The target is a regulator of ribonuclease activity B domain-containing protein from Sphingomonadales.

Target sequence: MTSNPIPSERWNEVWAADLDVIRNLRGNGDNPEIPREIDVSFRGSLDALKRLQSSCENFGFDVQEFIEADEKGEPWLFLVRTQAADEESMRDLTMTYLQIEDSFGVECDGWGCVAQTEKE

Starting nanobody, numbered sequentially along the chain: EVQLVESGGGLVQPGGSLTLSCAASGFTSTIEFMAWYRQAPGKKRELVAGVEEDGYEFYMDSVKGRFTISRDNAKNSVYLQMNSLRAEDTAVYYCAAYVKTPVGRRFRYWGQGTLVTVSS

Modelled complex:
């Protein structure tokens, strides 16, 4: 499978938004070095999401939940992977889900995690 | 600084009732969707009930008729009235708030969770 380069404008917009979220986590006391589950969700055709579900291990993800029909009848796939939330790790997450969008013809509609404030 | 604080969990007998509360603070954007998720030991987190800003409600099948979600937009708070509780409802219950970023993606803020134990 050949992926296309991510356009610079697309990268800049998406990364700026994710970086803002990461900085807000830190400002609220998150320790970026503690691994946590980060959930990432995708929208798309049912067939595209099923293909992603079958291949998500190649990107380091497990399936958290696959809602085949939400409240509006639309499919919604939640993937999860455990990682730290430091800037370099999160740049990798952002790049990865943009590559998934291109490779599978799906749209990432968000991500989230539980803040980690423990010392270890 | 953004926070979600859950309360109202505890120990209850089968057939009993509990009300969970979640107060959201520090949000500058409109919260599109507020929801309750739960996670039992050894299981994945699952969506229990949700409510959109306009009041549209969603429930998983196993809780319909027993649980009622409600939302107070003025207080940025969401509530889950749980009636006719069963042992299988035992879980940590998490509040979630969904906001849009400037690029149309959602970030999911999670609370720390509140434990509900249904046991004789």
């Amino acid at each position: 499978m050949t992926s296309n380069p991510i356009p610079s404008e697309r990268w800049n917009e998406v990364w700026a938004a994710d970086l803002d979220v990461i900085r807000n986590l830190r400002g609220n006391g998150d320790n970026p070095e503690i691994p946590r589950e980060i959930d990432v969700s995708f929208r798309g055709s049912l067939d595209a999401l099923k293909r992603l579900q079958s291949s998500c291990e190649n990107f380091g993800f497990d399936v958290q939940e696959f809602i085949e029909a939400d409240e509006k009848g639309e499919p919604w796939l939640f993937l999860v992977r455990t990682q730290a939330a430091d800037e370099e790790s999160m740049r990798d997450l952002t790049m990865t889900y943009l590559q998934i969008e291109d490779s599978f013809g799906v749209e990432c509609d968000g991500w989230g995690c539980v803040a980690q404030t423990e010392k270890e | 600084e953004v926070q979600l604080v859950e309360s109202g969990g505890g120990l209850v007998q089968p057939g009993g009732s509990l009300t969970l509360s979640c107060a959201a603070s520090g949000f500058t954007s409109t919260i599109e969707f507020m929801a309750w998720y739960r996670q039992a030991p050894g299981k994945k987190r699952e969506l229990v009930a949700g409510v959109e800003e306009d009041g549209y409600e969603f429930y998983m099948d196993s809780v319909k008729g027993r649980f009622t979600i409600s939302r107070d937009n003025a207080k940025n708070s969401v509530y889950l009235q749980m009636n006719s509780l069963r042992a299988e409802d035992t879980a940590v219950y998490y509040c979630a708030a969904y906001v849009k970023t400037p690029v149309g993606r959602r970030f999911r803020y999670w609370g720390q969770g509140t434990l509900v134990t249904v046991s004789s």

All structures and mutation outcomes described here come from computational prediction rather than measurement.

## Candidate 1

Glu52→Ser, in the binder's CDR2, weakens the modelled interaction. Glu52 lies near target Glu71, so removing its charge might be expected to relieve repulsion, yet the mutant cannot be placed reliably on the target. The contacts do not explain why.

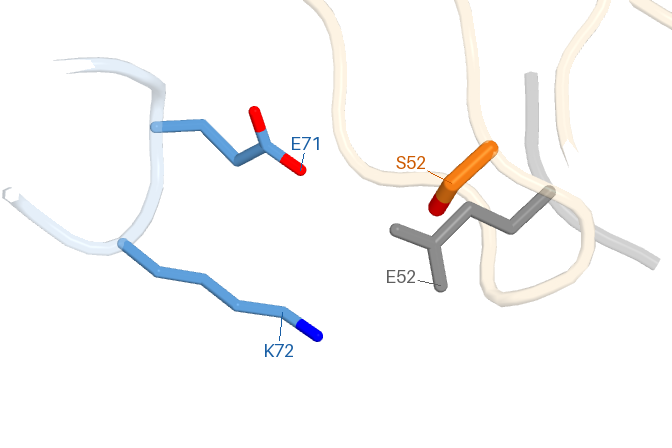
Glu52→Ser near target Glu71 and Lys72, with the old side chain gray, the new one orange and target residues blue. Here and below, any dashes link polar atoms that lie close in one sampled model; the description keeps to bonds found in a majority of the models.

## Candidate 2

The CDR3 mutations Val103→Tyr/Arg105→Pro/Arg108→Tyr are disfavored by the calculation. Val103 rests against target Glu13, while Arg105 and Arg108 form salt bridges with target Glu101 and Asp39, respectively. Losing both charges may be why no dependable complex emerges.

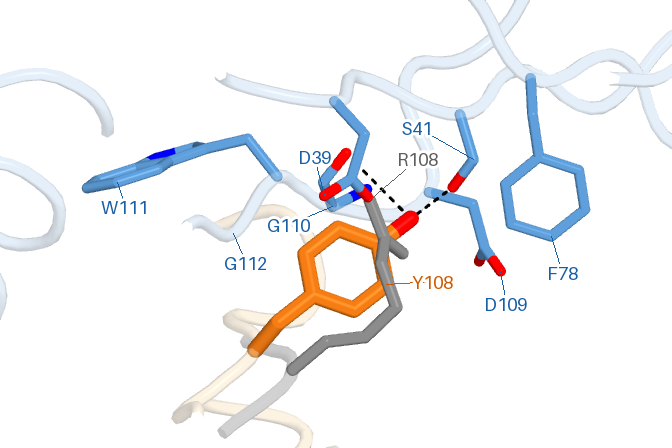
Arg108→Tyr beside target Asp39, Ser41, Phe78 and Trp111.

## Candidate 3

With Arg105→Asn/Phe107→His/Arg108→Pro, the modelled interaction gets weaker, and the pose is uncertain. The backbone of Arg108 hydrogen-bonds to that of target Trp111. Proline, which lacks an amide hydrogen, could disturb this pairing, although its effect cannot be separated from the others.

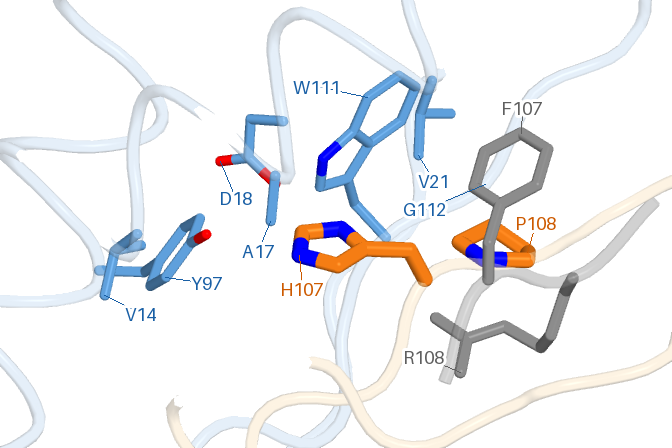
Phe107→His/Arg108→Pro near target Asp18, Val21 and Trp111.

## Candidate 4

Tyr56→Glu/Tyr98→Arg/Phe107→Tyr strengthens the modelled interaction and replaces the starting sequence as the working design. In CDR2, position 56 shifts its contact from target Glu71 to Lys72, a better charge match for glutamate. In CDR3, position 98 trades packing against target Trp76 for a salt bridge with Asp109.

Tyr107 keeps the ring's contacts with target Val21 and Trp111, reaches Ala17 and hydrogen-bonds to Asp18. Each mutation offers plausible polar complementarity, but none can be credited alone.

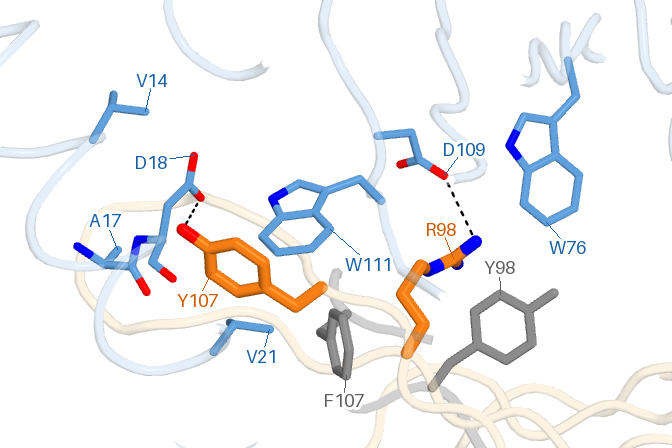
Phe107→Tyr/Tyr98→Arg among target Asp18, Val21, Trp76, Asp109 and Trp111.

## Candidate 5

The calculation strongly disfavors Arg98→Gly/Gly104→Arg/Tyr109→Trp and finds no reliable pose. Glycine cannot keep the new salt bridge to target Asp109. The other mutations add bulk where CDR3 made little contact, which might also distort the loop.

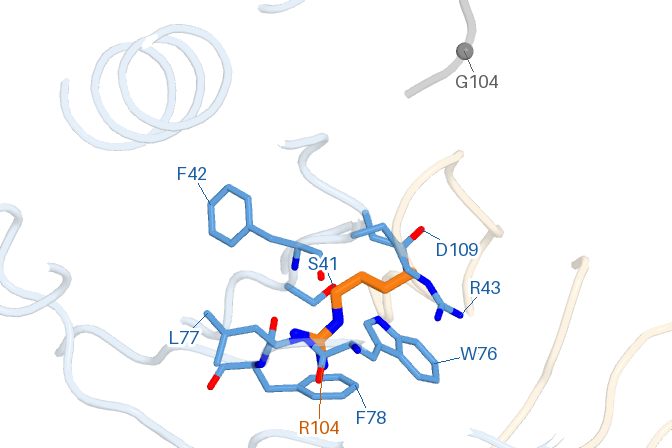
Gly104→Arg, laid onto the working design's pose, near target Arg43, Trp76 and Asp109.

## Candidate 6

Glu57→Thr/Arg98→Phe/Tyr107→Leu makes the modelled interaction much weaker. The binder's placement is uncertain, but phenylalanine has no charge to offer target Asp109, and leucine has no hydroxyl for target Asp18. Hydrophobic groups seem poor substitutes beside these carboxylates.

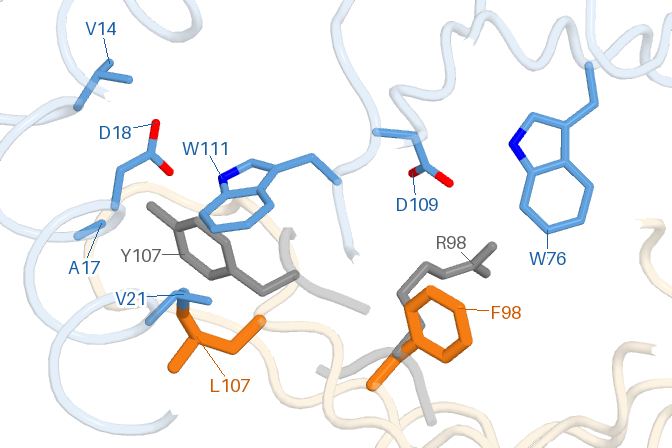
Tyr107→Leu/Arg98→Phe near target Asp18, Trp76, Asp109 and Trp111.

## Candidate 7

Tyr107→Ile alone is disfavored by the calculation and yields no convincing complex. Isoleucine is hydrophobic, like target Val21 and Trp111, so the loss suggests that this site also needs a flat ring, a hydrogen-bonding group or both.

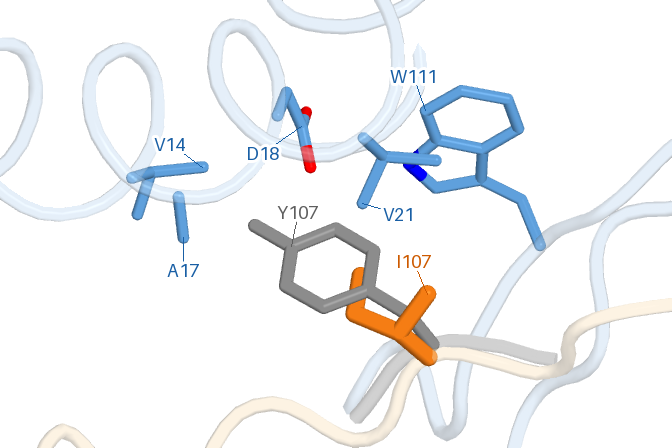
Tyr107→Ile beside target Ala17, Asp18, Val21 and Trp111.

## Candidate 8

Arg108→Tyr, now on its own, greatly weakens the modelled interaction. Arginine lies against target Phe78 and pairs with Asp39 on a target strand. Tyrosine could offer packing but no positive charge, a likely reason that the binder loses its defined pose.

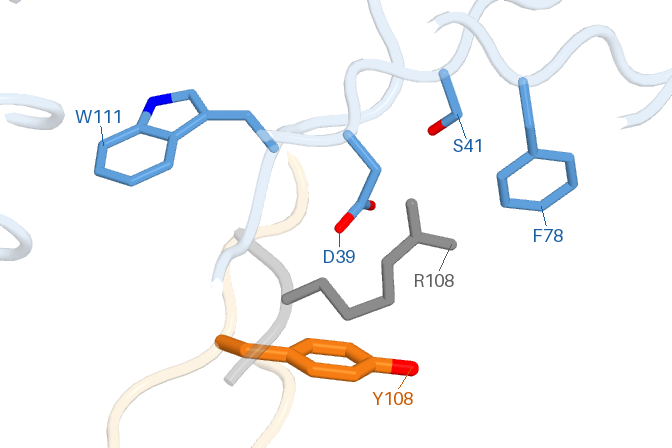
Arg108→Tyr with target Asp39, Ser41, Phe78 and Trp111.

## Candidate 9

Phe33→Asp/Arg98→Pro/Tyr107→Glu is heavily disfavored, with no trustworthy complex predicted. It removes the CDR1 ring that meets target Trp76 and the arginine that pairs with target Asp109. It would also put a carboxylate near target Asp18, inviting repulsion.

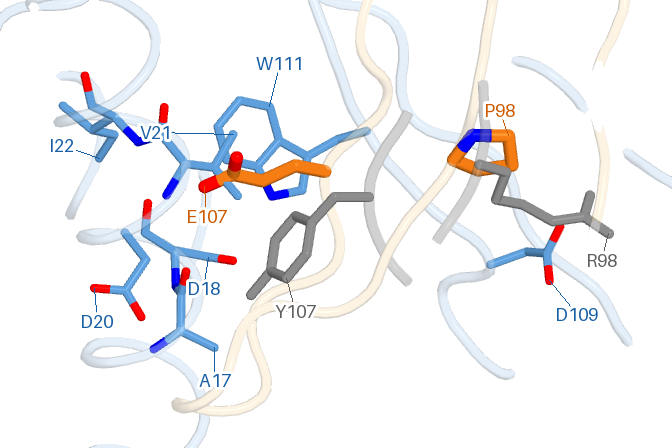
Tyr107→Glu/Arg98→Pro, laid onto the working design's pose, near target Asp18, Asp109 and Trp111.

## Candidate 10

With Glu57→Tyr/Arg105→Leu/Arg108→Leu, the modelled interaction gets weaker. Leu105 packs against target Val14, Tyr97 and Cys108, while Tyr57 finds no steady partner. Leu108 keeps the backbone bond to target Trp111, but target Asp39 loses both its salt bridge and its hydrogen bond from binder Trp110. The added packing apparently fails to compensate.

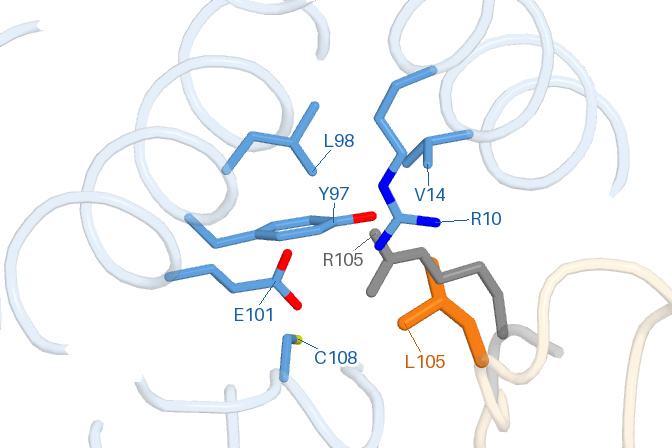
Arg105→Leu among target Arg10, Val14, Tyr97, Glu101 and Cys108.

## Candidate 11

Tyr107→His makes the modelled interaction much stronger and is carried into the working design. Histidine still sits against target Asp18, Val21 and Trp111, but here hydrogen-bonds to Trp111 instead of Asp18. Binder Glu1 and Gln3 also gain contacts with target Asn28. A smaller polar ring may fit better between the target's helix and strand.

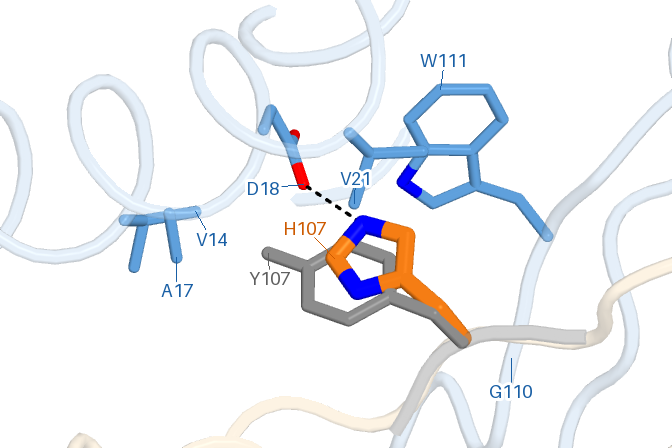
Tyr107→His beside target Asp18, Val21 and Trp111.

## Candidate 12

The calculation strongly disfavors Val103→Ile/His107→Gln/Tyr109→Phe, leaving the pose unresolved. Glutamine can hydrogen-bond but lacks the ring that meets target Val21 and Trp111. Val103 and Tyr109 only graze the target, though their replacement may matter too.

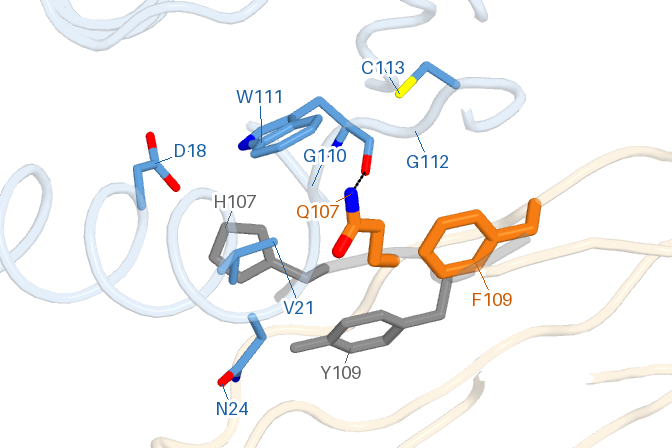
His107→Gln/Tyr109→Phe near target Asp18, Val21, Asn24 and Trp111.

## Candidate 13

Phe58→Thr, in CDR2, sharply weakens the modelled interaction. The ring spans target Ile67, Asp70 and Glu71, whereas threonine just reaches Glu71. Binder Phe33, Tyr37 and Leu47 also lose interactions with target Trp76, Phe78 and Glu65, respectively, suggesting that Phe58 steadies this whole side of the interface.

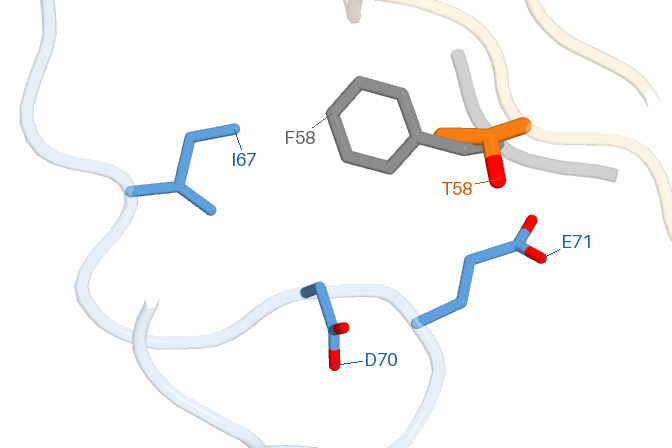
Phe58→Thr beside target Ile67, Asp70 and Glu71.

## Candidate 14

Glu57→Asp/Phe58→Pro/Tyr109→Arg is strongly disfavored by the calculation, and no reliable placement is found. Losing the Phe58 ring beside target Ile67 could account for this, as in the previous candidate, but the other mutations may contribute.

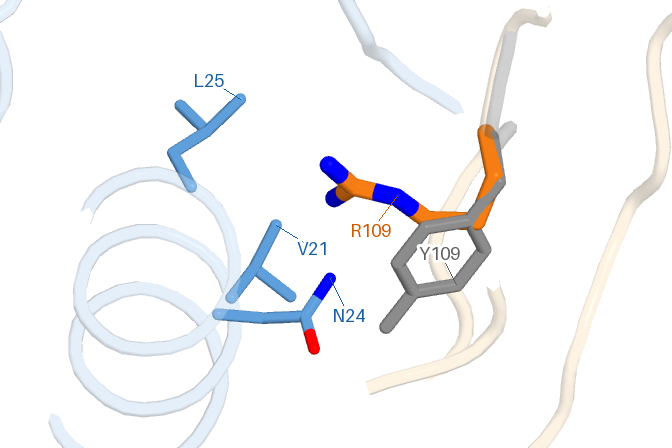
Tyr109→Arg, laid onto the working design's pose, near target Val21, Asn24 and Leu25.

## Candidate 15

After Tyr109→Asn, the modelled interaction is much weaker. Tyrosine only brushes target Val21 and Asn24; asparagine makes no steady contact, and binder Gln3 loses its hydrogen bond to target Asn28. These small changes hardly explain so large an effect, so the ring may help shape the binder itself.

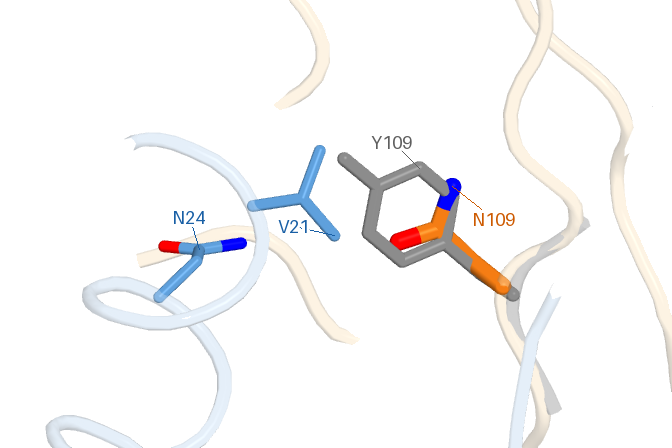
Tyr109→Asn beside target Val21 and Asn24.

## Candidate 16

Arg105→Gln is favored by the calculation and joins the working design. Arginine pairs with target Glu101 but also sits near the positive target Arg10. Glutamine gives up the salt bridge, keeps contact with target Val14 and adds Ala17. Reduced repulsion and a better fit against this helix may both contribute.

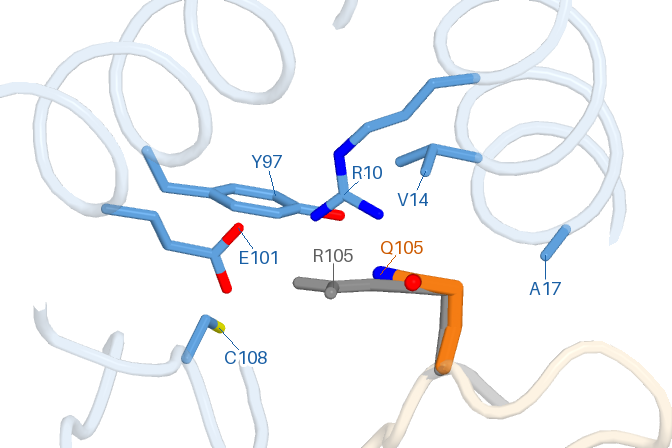
Arg105→Gln among target Arg10, Val14, Ala17 and Glu101.

## Candidate 17

Gln105→Met greatly weakens the modelled interaction. Methionine retains contact with target Val14 but exchanges Ala17 for Tyr97. Since both side chains are neutral, avoiding positive charge is not enough; glutamine's polar amide or its placement probably matters.

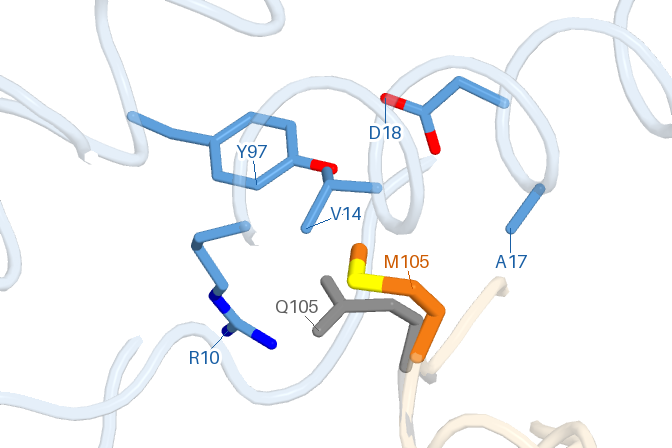
Gln105→Met near target Val14, Ala17 and Tyr97.

## Candidate 18

Arg108→Phe is heavily disfavored, with no dependable pose predicted. Phenylalanine can reproduce neither the salt bridge to target Asp39 nor the hydrogen bond to target Ser41. As with tyrosine, aromatic bulk appears unable to replace the guanidinium group.

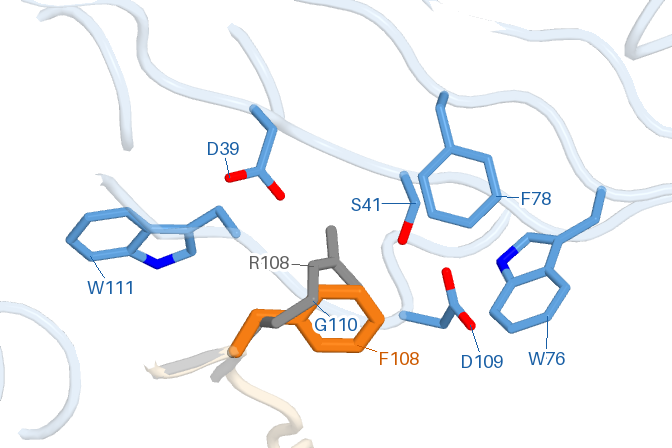
Arg108→Phe, laid onto the working design's pose, near target Asp39, Ser41 and Trp111.

## What the predictions favor

The best design is candidate 16, carrying Tyr56→Glu/Tyr98→Arg/Arg105→Gln/Phe107→His. Its interface is confidently predicted, and its modelled interaction is much stronger than that of the starting nanobody.

Final sequence: EVQLVESGGGLVQPGGSLTLSCAASGFTSTIEFMAWYRQAPGKKRELVAGVEEDGEEFYMDSVKGRFTISRDNAKNSVYLQMNSLRAEDTAVYYCAARVKTPVGQRHRYWGQGTLVTVSS

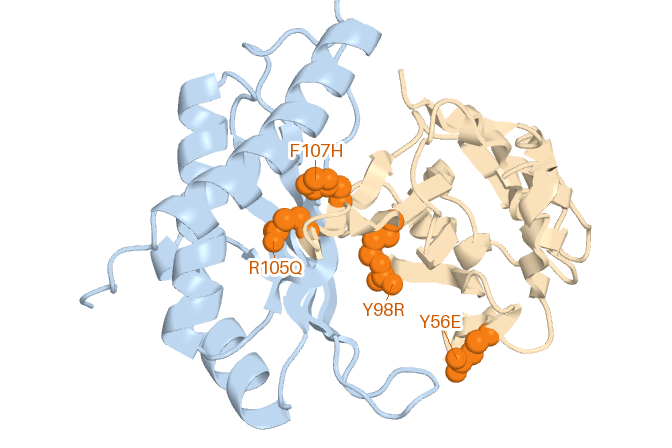
The final complex, with the target pale blue, the binder pale orange and side chains that differ from the start as orange spheres.

The predictions favor a CDR3 that pairs its backbone with the target's Trp111 strand and complements nearby acids. Binder Arg108 serves target Asp39, while Arg98 and Arg106, neither tested alone, meet target Asp109 and Glu107. Binder position 107 does best with histidine, a compact polar ring that in the final model packs against target Ala17, Val21 and Trp111 and hydrogen-bonds to Asp18. Position 105 does best with neutral, polar glutamine.

Around this core, the calculation favors keeping the binder's aromatic Phe58 and Tyr109, while its framework Trp110 covers target Gly112 to Val114. The changes to avoid are removing the charge at binder position 108, replacing the rings at 58, 107 or 109 with nonaromatic side chains, and putting methionine at 105.